User: The target is the flagellar protein FliT from Gammaproteobacteria.

Target sequence: MAPTTDSAPIAAADDHERAARRLLELTREMLDLGHVGDWVLFAQREEERQALSRTIFATPVPRTAAPLVADCIRRVLDLDQELITLAEAHRDQASRAMRDAQRGRQAANAYRRFSR

Starting minibinder sequence: MSERDFYLYFWLKQLIVRILAFRQAKKQGVPMSRESYEEMKSELEEIKEETEDEEIKEEAEAAIKLLEKVYKA

This is the structural model for those sequences.
Amino acid sequence: MAPTTDSAPIAAADDHERAARRLLELTREMLDLGHVGDWVLFAQREEERQALSRTIFATPVPRTAAPLVADCIRRVLDLDQELITLAEAHRDQASRAMRDAQRGRQAANAYRRFSR
Amino acid sequence: MSERDFYLYFWLKQLIVRILAFRQAKKQGVPMSRESYEEMKSELEEIKEETEDEEIKEEAEAAIKLLEKVYKA
């Protein structure tokens, strides 16, 4: 049978560090989704992020992982302030206006080039 | 701020982001499920009861009110 070892604290530290890095990555992905106004997918990623956070906080963070986890969490908190601002700025906005502006810009650029 | 209150504050901020995301998603045709509502409310009540920080408690209470408005609207 495979031997049982007492290296669970080291394995737990690696798991906490990996989860914290993934949490930061998810938060960055959510910022991208907020910028393009895909709030349905944003909410799905937030749900995934919430589940990951539960995993991190289900057990005490090992001392060896604590500096990295704390750093990731502080960066996530900074990004969360940006997410809140973005979500409030995008309330009631229609992405239709952005698409119409892009089409108008393309037409104006074509006429400008031709008329030179 | 204690290490416990730091984690509660972090958790609270994530819940606020989630509530706002549901508000925006509802405008795009995806309402908040009853299951999501009950889960978030339970977590906010837990934060409110466990925190020793008065500002965190006040923010959790405000977040509960926001959640109710988003779910019912």

Expert: Every structure and binding outcome here is a computed prediction, not a measurement.

User: What does Q14L+E43A do to the starting binder?

Expert: It is predicted to leave binding about the same, so the starting design remains the baseline. Binder Q14, in helix 1, lies against target R49 and hydrogen-bonds to S53, whereas leucine offers only a backbone hydrogen bond to Q50. In helix 2, alanine removes binder E43's salt bridge to target R54. The pose also shifts, and binder I16 leaves target I84. The lost polar links seem dispensable, at least in this new pose.

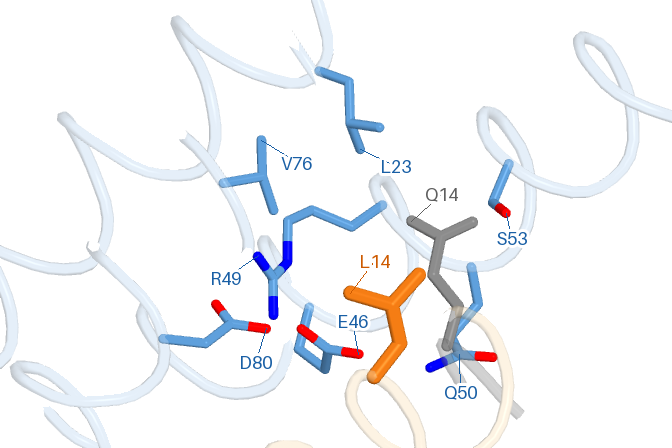
Q14L near target R49, Q50 and S53, with the old side chain gray, the new one orange and target residues blue. Throughout, dashed lines are the polar contacts of just the one model drawn; the discussion ignores those that don't recur across predictions.

User: What about Y7F+V17A?

Expert: This mutant is predicted to diminish binding greatly, and it is set aside. In the baseline, binder Y7 rests on target F57, while binder V17 nestles among target F42, D80, L83 and I84. The mutant cannot be placed reliably, so its contacts are unknown. Shrinking valine may leave a gap in a largely hydrophobic site, but the missing tyrosine hydroxyl could also matter.

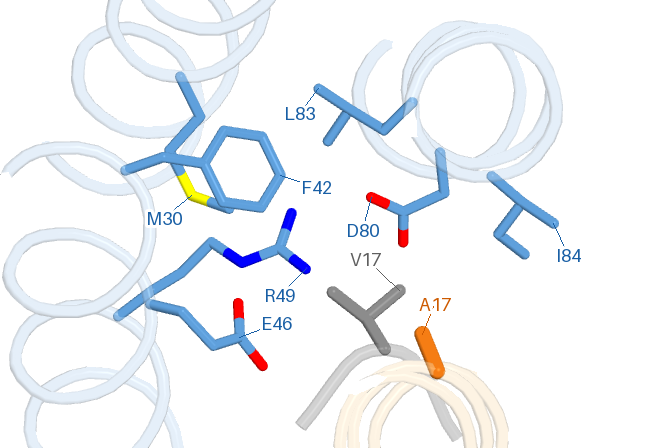
V17A with target F42, D80, L83 and I84.

User: How does Q14H fare?

Expert: Q14H is predicted to diminish binding and is dropped. Like glutamine, histidine touches target R49 and hydrogen-bonds to S53, and it adds contact with Q50. However, binder V17 loses target D80. A rigid ring may fit here less easily than flexible glutamine or leucine, though the contacts don't settle that.

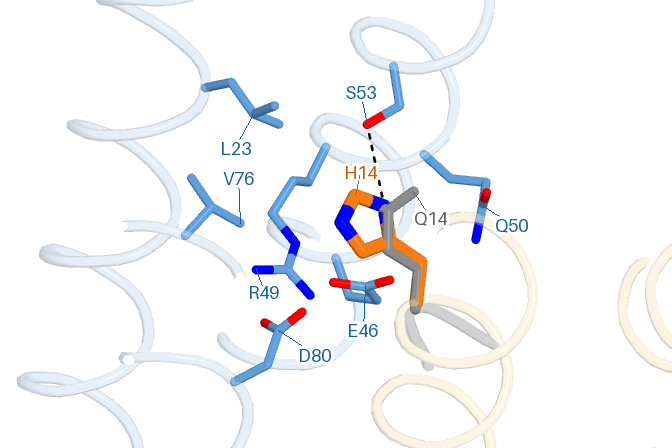
Q14H near target R49, Q50 and S53, with the old binder overlaid on the new pose.

User: And F6N?

Expert: This change is predicted to diminish binding, so the baseline stands. Binder F6, early in helix 1, covers target I73 and L77. Asparagine leaves both and touches target F114 instead. A small polar side chain is probably a poor neighbor for that hydrophobic patch.

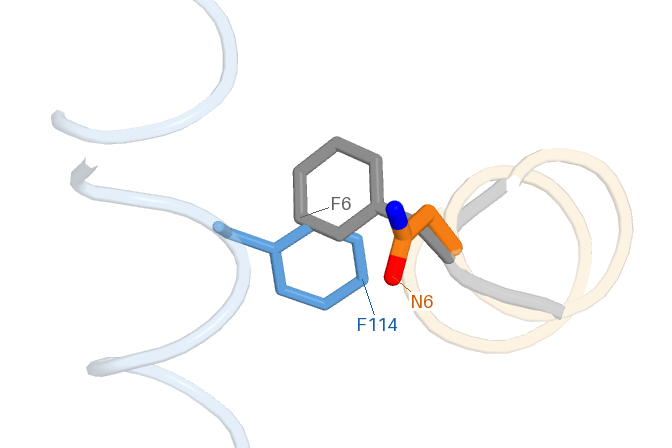
F6N and target F114, with the old binder overlaid on the new pose.

User: What happens with L20I?

Expert: Predicted binding holds steady, and the change is not kept. Binder L20 in helix 1 meets target I84 and A87; isoleucine keeps I84 and trades A87 for E88. Either hydrophobic shape appears to serve.

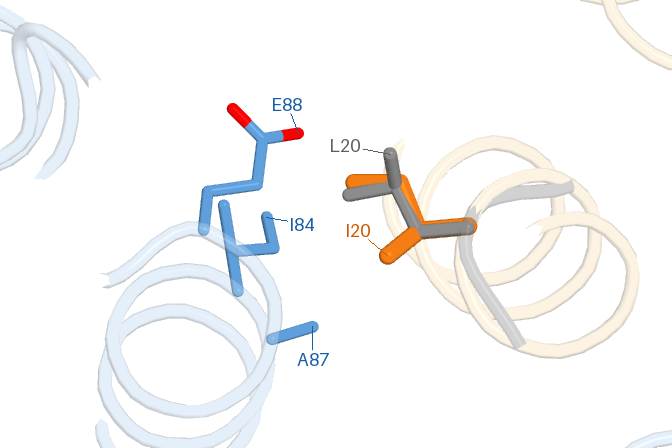
L20I beside target I84, A87 and E88, with the old binder overlaid on the new pose.

User: What does Q24E do?

Expert: It is predicted to boost binding and becomes the baseline. Binder residue 24, in helix 1, leans on target W39 both before and after, so that contact doesn't explain the gain. Glutamate adds negative charge at nearly the same size, which might suit the region around target H90 and R91.

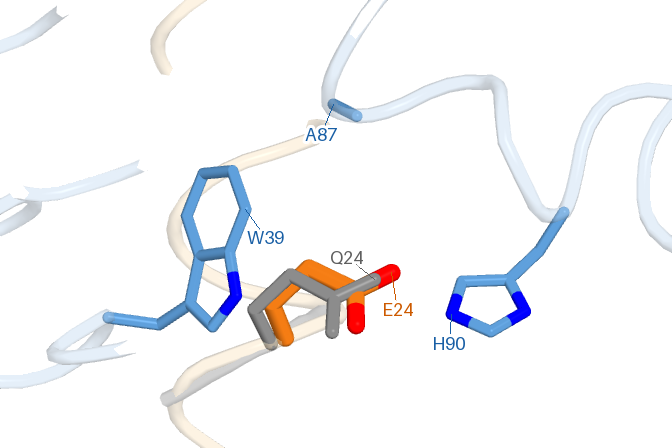
Q24E with target W39, A87 and H90, the old binder overlaid on the new pose.

User: What if S36T is added?

Expert: Binding is predicted to stay much the same, and the Q24E baseline remains. Neither serine nor threonine holds a stable target contact from this helix 2 position. Elsewhere, binder V17 loses target L83, binder R18 loses target Q50, and binder Q28 loses its hydrogen bond to the target V40 backbone, all at little apparent cost.

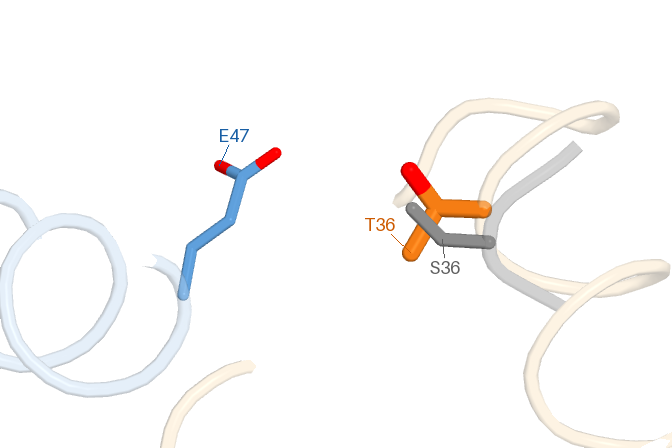
S36T and target E47.

User: How about L15Y?

Expert: L15Y is predicted to boost binding, making Q24E+L15Y the baseline. Binder L15 in helix 1 only grazes target Q50. The longer tyrosine lies against Q50 and hydrogen-bonds to R54, suggesting that this polar surface suits a ring with a hydroxyl tip.

Neighboring contacts rearrange too. Binder F10 and W11 gain target S53, and W11 also meets R54. Meanwhile, binder F6 and F10 lose target L77, and F10 loses V76.

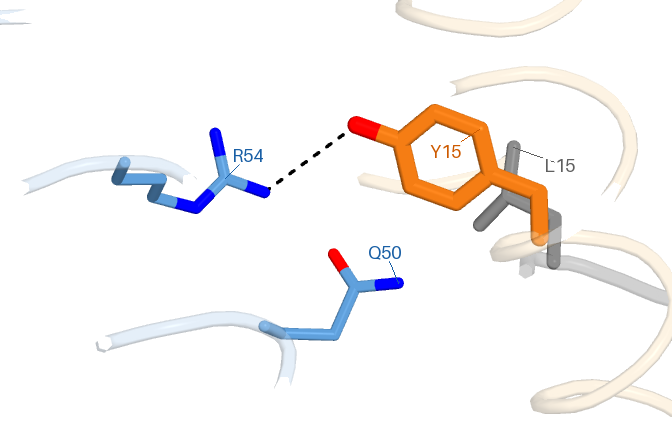
L15Y with target Q50 and R54.

User: What is the effect of V30L?

Expert: No real difference in binding is predicted, so the baseline keeps valine. Binder V30, in the loop after helix 1, touches target V40, while leucine finds no lasting contact in this mutant. That loop contact seems to contribute little.

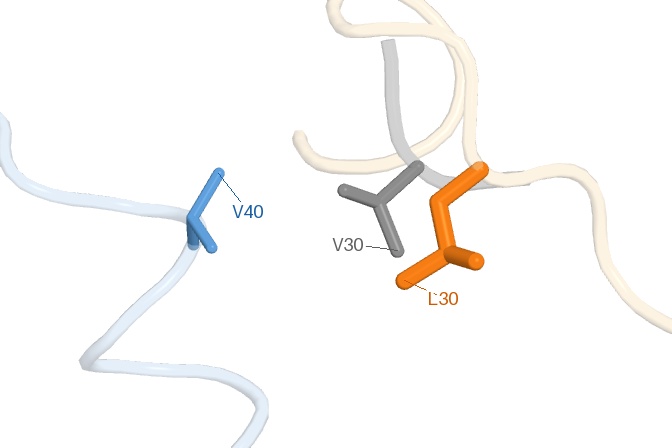
V30L and target V40.

User: And R23A+K65R?

Expert: The pair is predicted to leave binding essentially unchanged and is not adopted. Binder R23 in helix 1 hydrogen-bonds to the backbone of target A87 and forms a salt bridge with E88, but also presses against the like-charged R91. Alanine merely brushes R91, so lost attraction and relieved repulsion may cancel. Binder residue 65, in helix 3, has no stable target contact either way. Other contacts come and go, including a new hydrogen bond from binder K13 to target Q81.

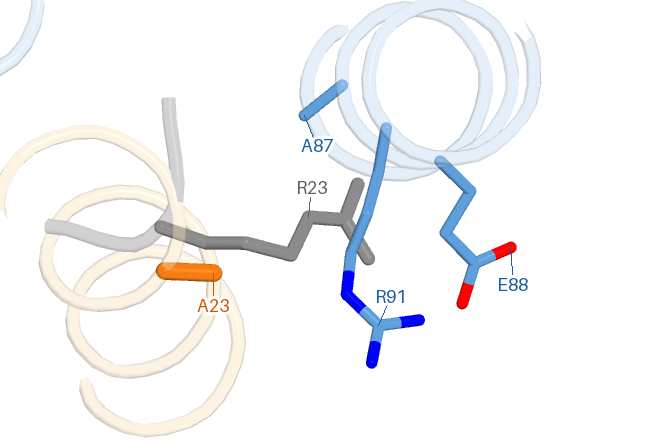
R23A with target A87, E88 and R91.

User: What does E39H+A62G give?

Expert: Predicted binding is level with the baseline, which stays. In helix 2, binder E39's salt bridge to target R54 becomes a hydrogen bond from histidine. Binder residue 62 in helix 3 has no lasting target contact before or after. A neutral polar partner may be enough for R54, although gains elsewhere, such as a salt bridge from binder R18 to target E46, could mask a cost.

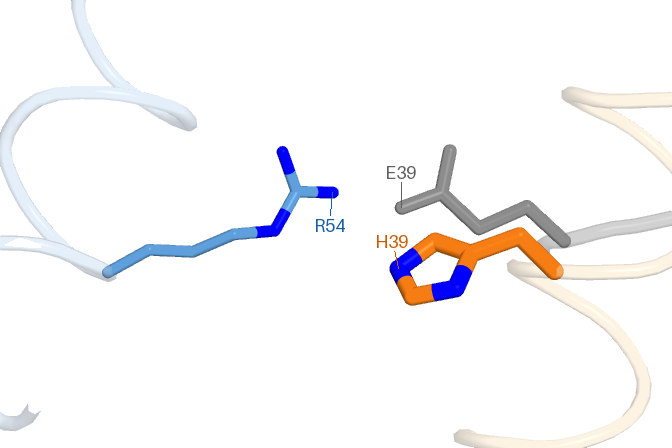
E39H and target R54.

User: How does K69E compare?

Expert: It is predicted to make little difference to binding and is left out. Binder K69 in helix 3 sits near target R91, another positive charge. Glutamate removes that pairing but forms no stable contact of its own. Binder F6 regains target L77, while binder Y15 loses target Q50. The repulsion was probably minor.

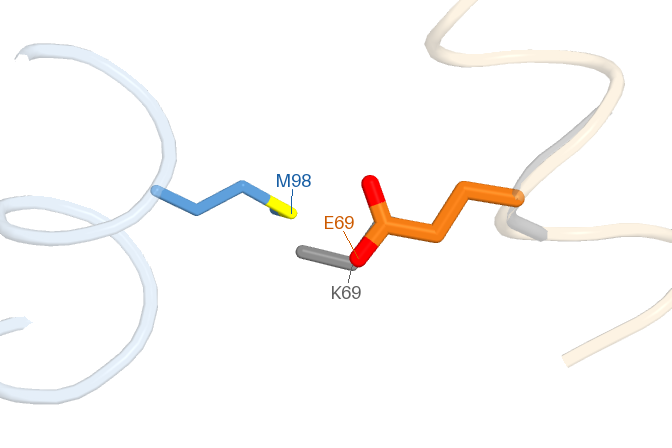
K69E and target M98, with the old binder overlaid on the new pose.

User: What about F22Y+V30L?

Expert: Together they are predicted to boost binding, and both join the baseline. Binder F22 in helix 1 hardly reaches target E47, whereas tyrosine rests against A43 and E47 and hydrogen-bonds to E47. Binder L30 touches target V40, as valine does. Binder R18 also gains a salt bridge to target E47, and binder F6 and A25 pick up target L77 and W39, respectively.

Since V30L alone is neutral on the same baseline, the tyrosine is the likelier cause, with its hydroxyl suiting the carboxylate. The two changes could still be cooperating.

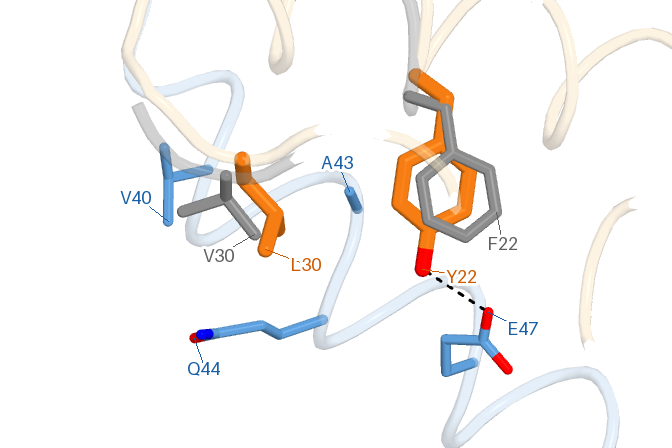
F22Y+V30L with target V40, A43, Q44 and E47.

User: What happens with F6Y+A21G?

Expert: Binding is predicted to remain about equal, so neither change is kept. Binder F6 spans target I73, R74 and L77, while tyrosine retains only L77, and binder Y7 also loses target I73. Further along helix 1, binder A21 fits against target F42 and A43; glycine just skims W39 and F42. The contacts don't explain why this thinner packing is tolerated.

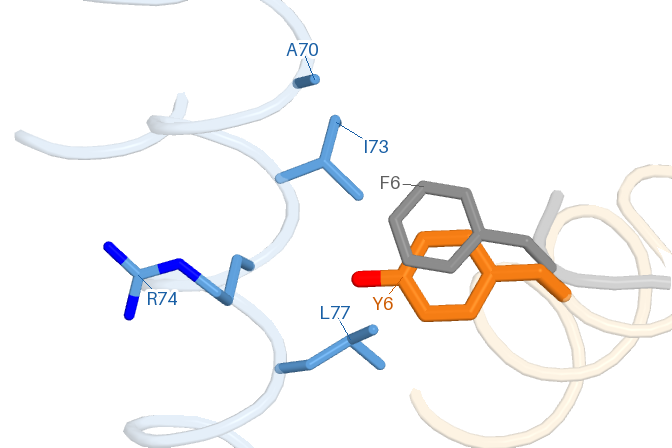
F6Y with target A70, I73, R74 and L77.

User: And E55D?

Expert: The predicted effect on binding is negligible, and the baseline stays. Binder residue 55 in helix 3 makes no steady contact with the target in either form, so shortening it while keeping its charge probably disturbs little.

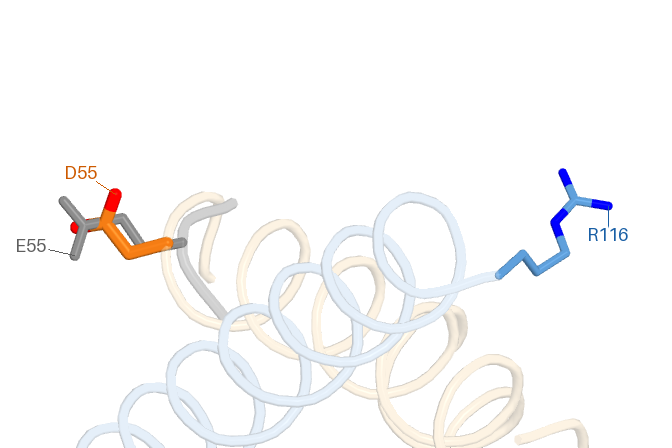
E55D and target R116.

User: What does K27R do?

Expert: K27R is predicted neither to boost nor to diminish binding, and it is not carried forward. Binder K27, late in helix 1, grazes target R91. Arginine reaches H90, R91 and A94, but just as lightly, which is presumably too little to matter.

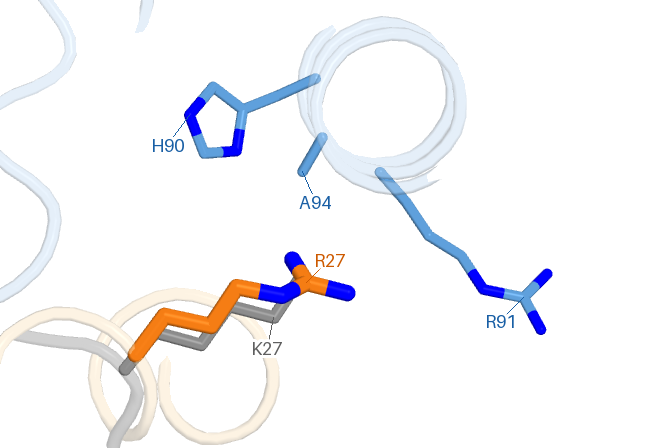
K27R with target H90, R91 and A94.

User: How does F6M+K13R fare?

Expert: Predicted binding is about the same, leaving the baseline in place. Methionine gives up binder F6's contacts with target I73, R74 and L77. Binder R13, also in helix 1, keeps lysine's contact with target L77 and adds a hydrogen bond to Q81. Among other shifts, binder Q14 gains a hydrogen bond to target R49, and binder V17 trades target L83 for E46. The gains may offset the losses, or the ring at position 6 may be dispensable, with asparagine's cost coming from its small size or polarity.

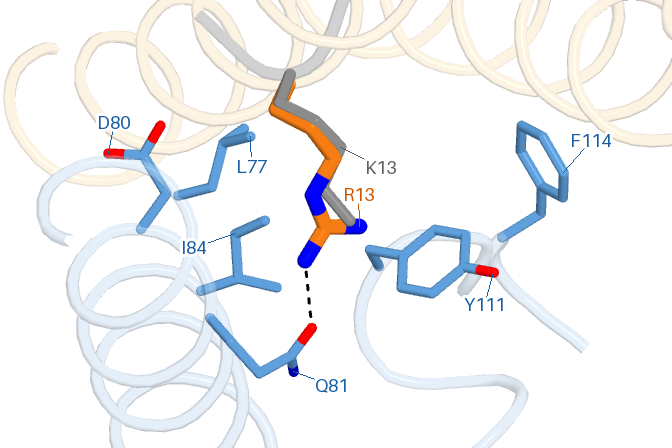
K13R with target L77, D80, Q81 and I84.

User: Which design comes out best overall?

Expert: It is L15Y+F22Y+Q24E+V30L, which is predicted to boost binding greatly over the start and has a confidently modeled interface.

Final sequence: MSERDFYLYFWLKQYIVRILAYREAKKQGLPMSRESYEEMKSELEEIKEETEDEEIKEEAEAAIKLLEKVYKA

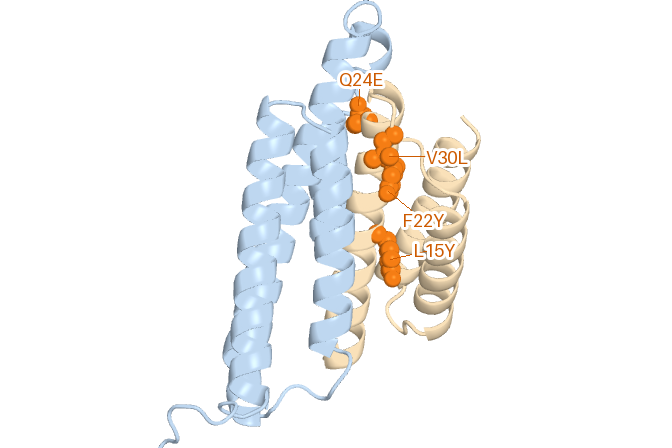
The whole final complex, with the target pale blue, the binder pale orange and the changed side chains as orange spheres.

User: What does this target want from a binder?

Expert: The predictions favor a hydrophobic face along binder helix 1. Binder F6, Y7 and F10 cover the patch around target F57, I73 and L77, while binder I16, V17, L20 and A21 meet the one around target F42, L83 and I84. Position 20 accepts leucine or isoleucine, and position 6 tolerates other large side chains, at least in paired changes.

Beside that face, they favor side chains that reach polar partners. Tyrosine at binder position 15 meets target Q50, and tyrosine at 22 hydrogen-bonds to target E47, which also forms a salt bridge with binder R18. Glutamate at 24 rests on target W39 and, in the final model, hydrogen-bonds to H90. Binder Q28 adds hydrogen bonds to the target backbone at G37, W39 and V40.

The predictions argue against asparagine at binder position 6, histidine at 14 and, most strongly, Y7F+V17A, so both Y7 and V17 are safest retained. The changes tried in helices 2 and 3 offer little predicted benefit.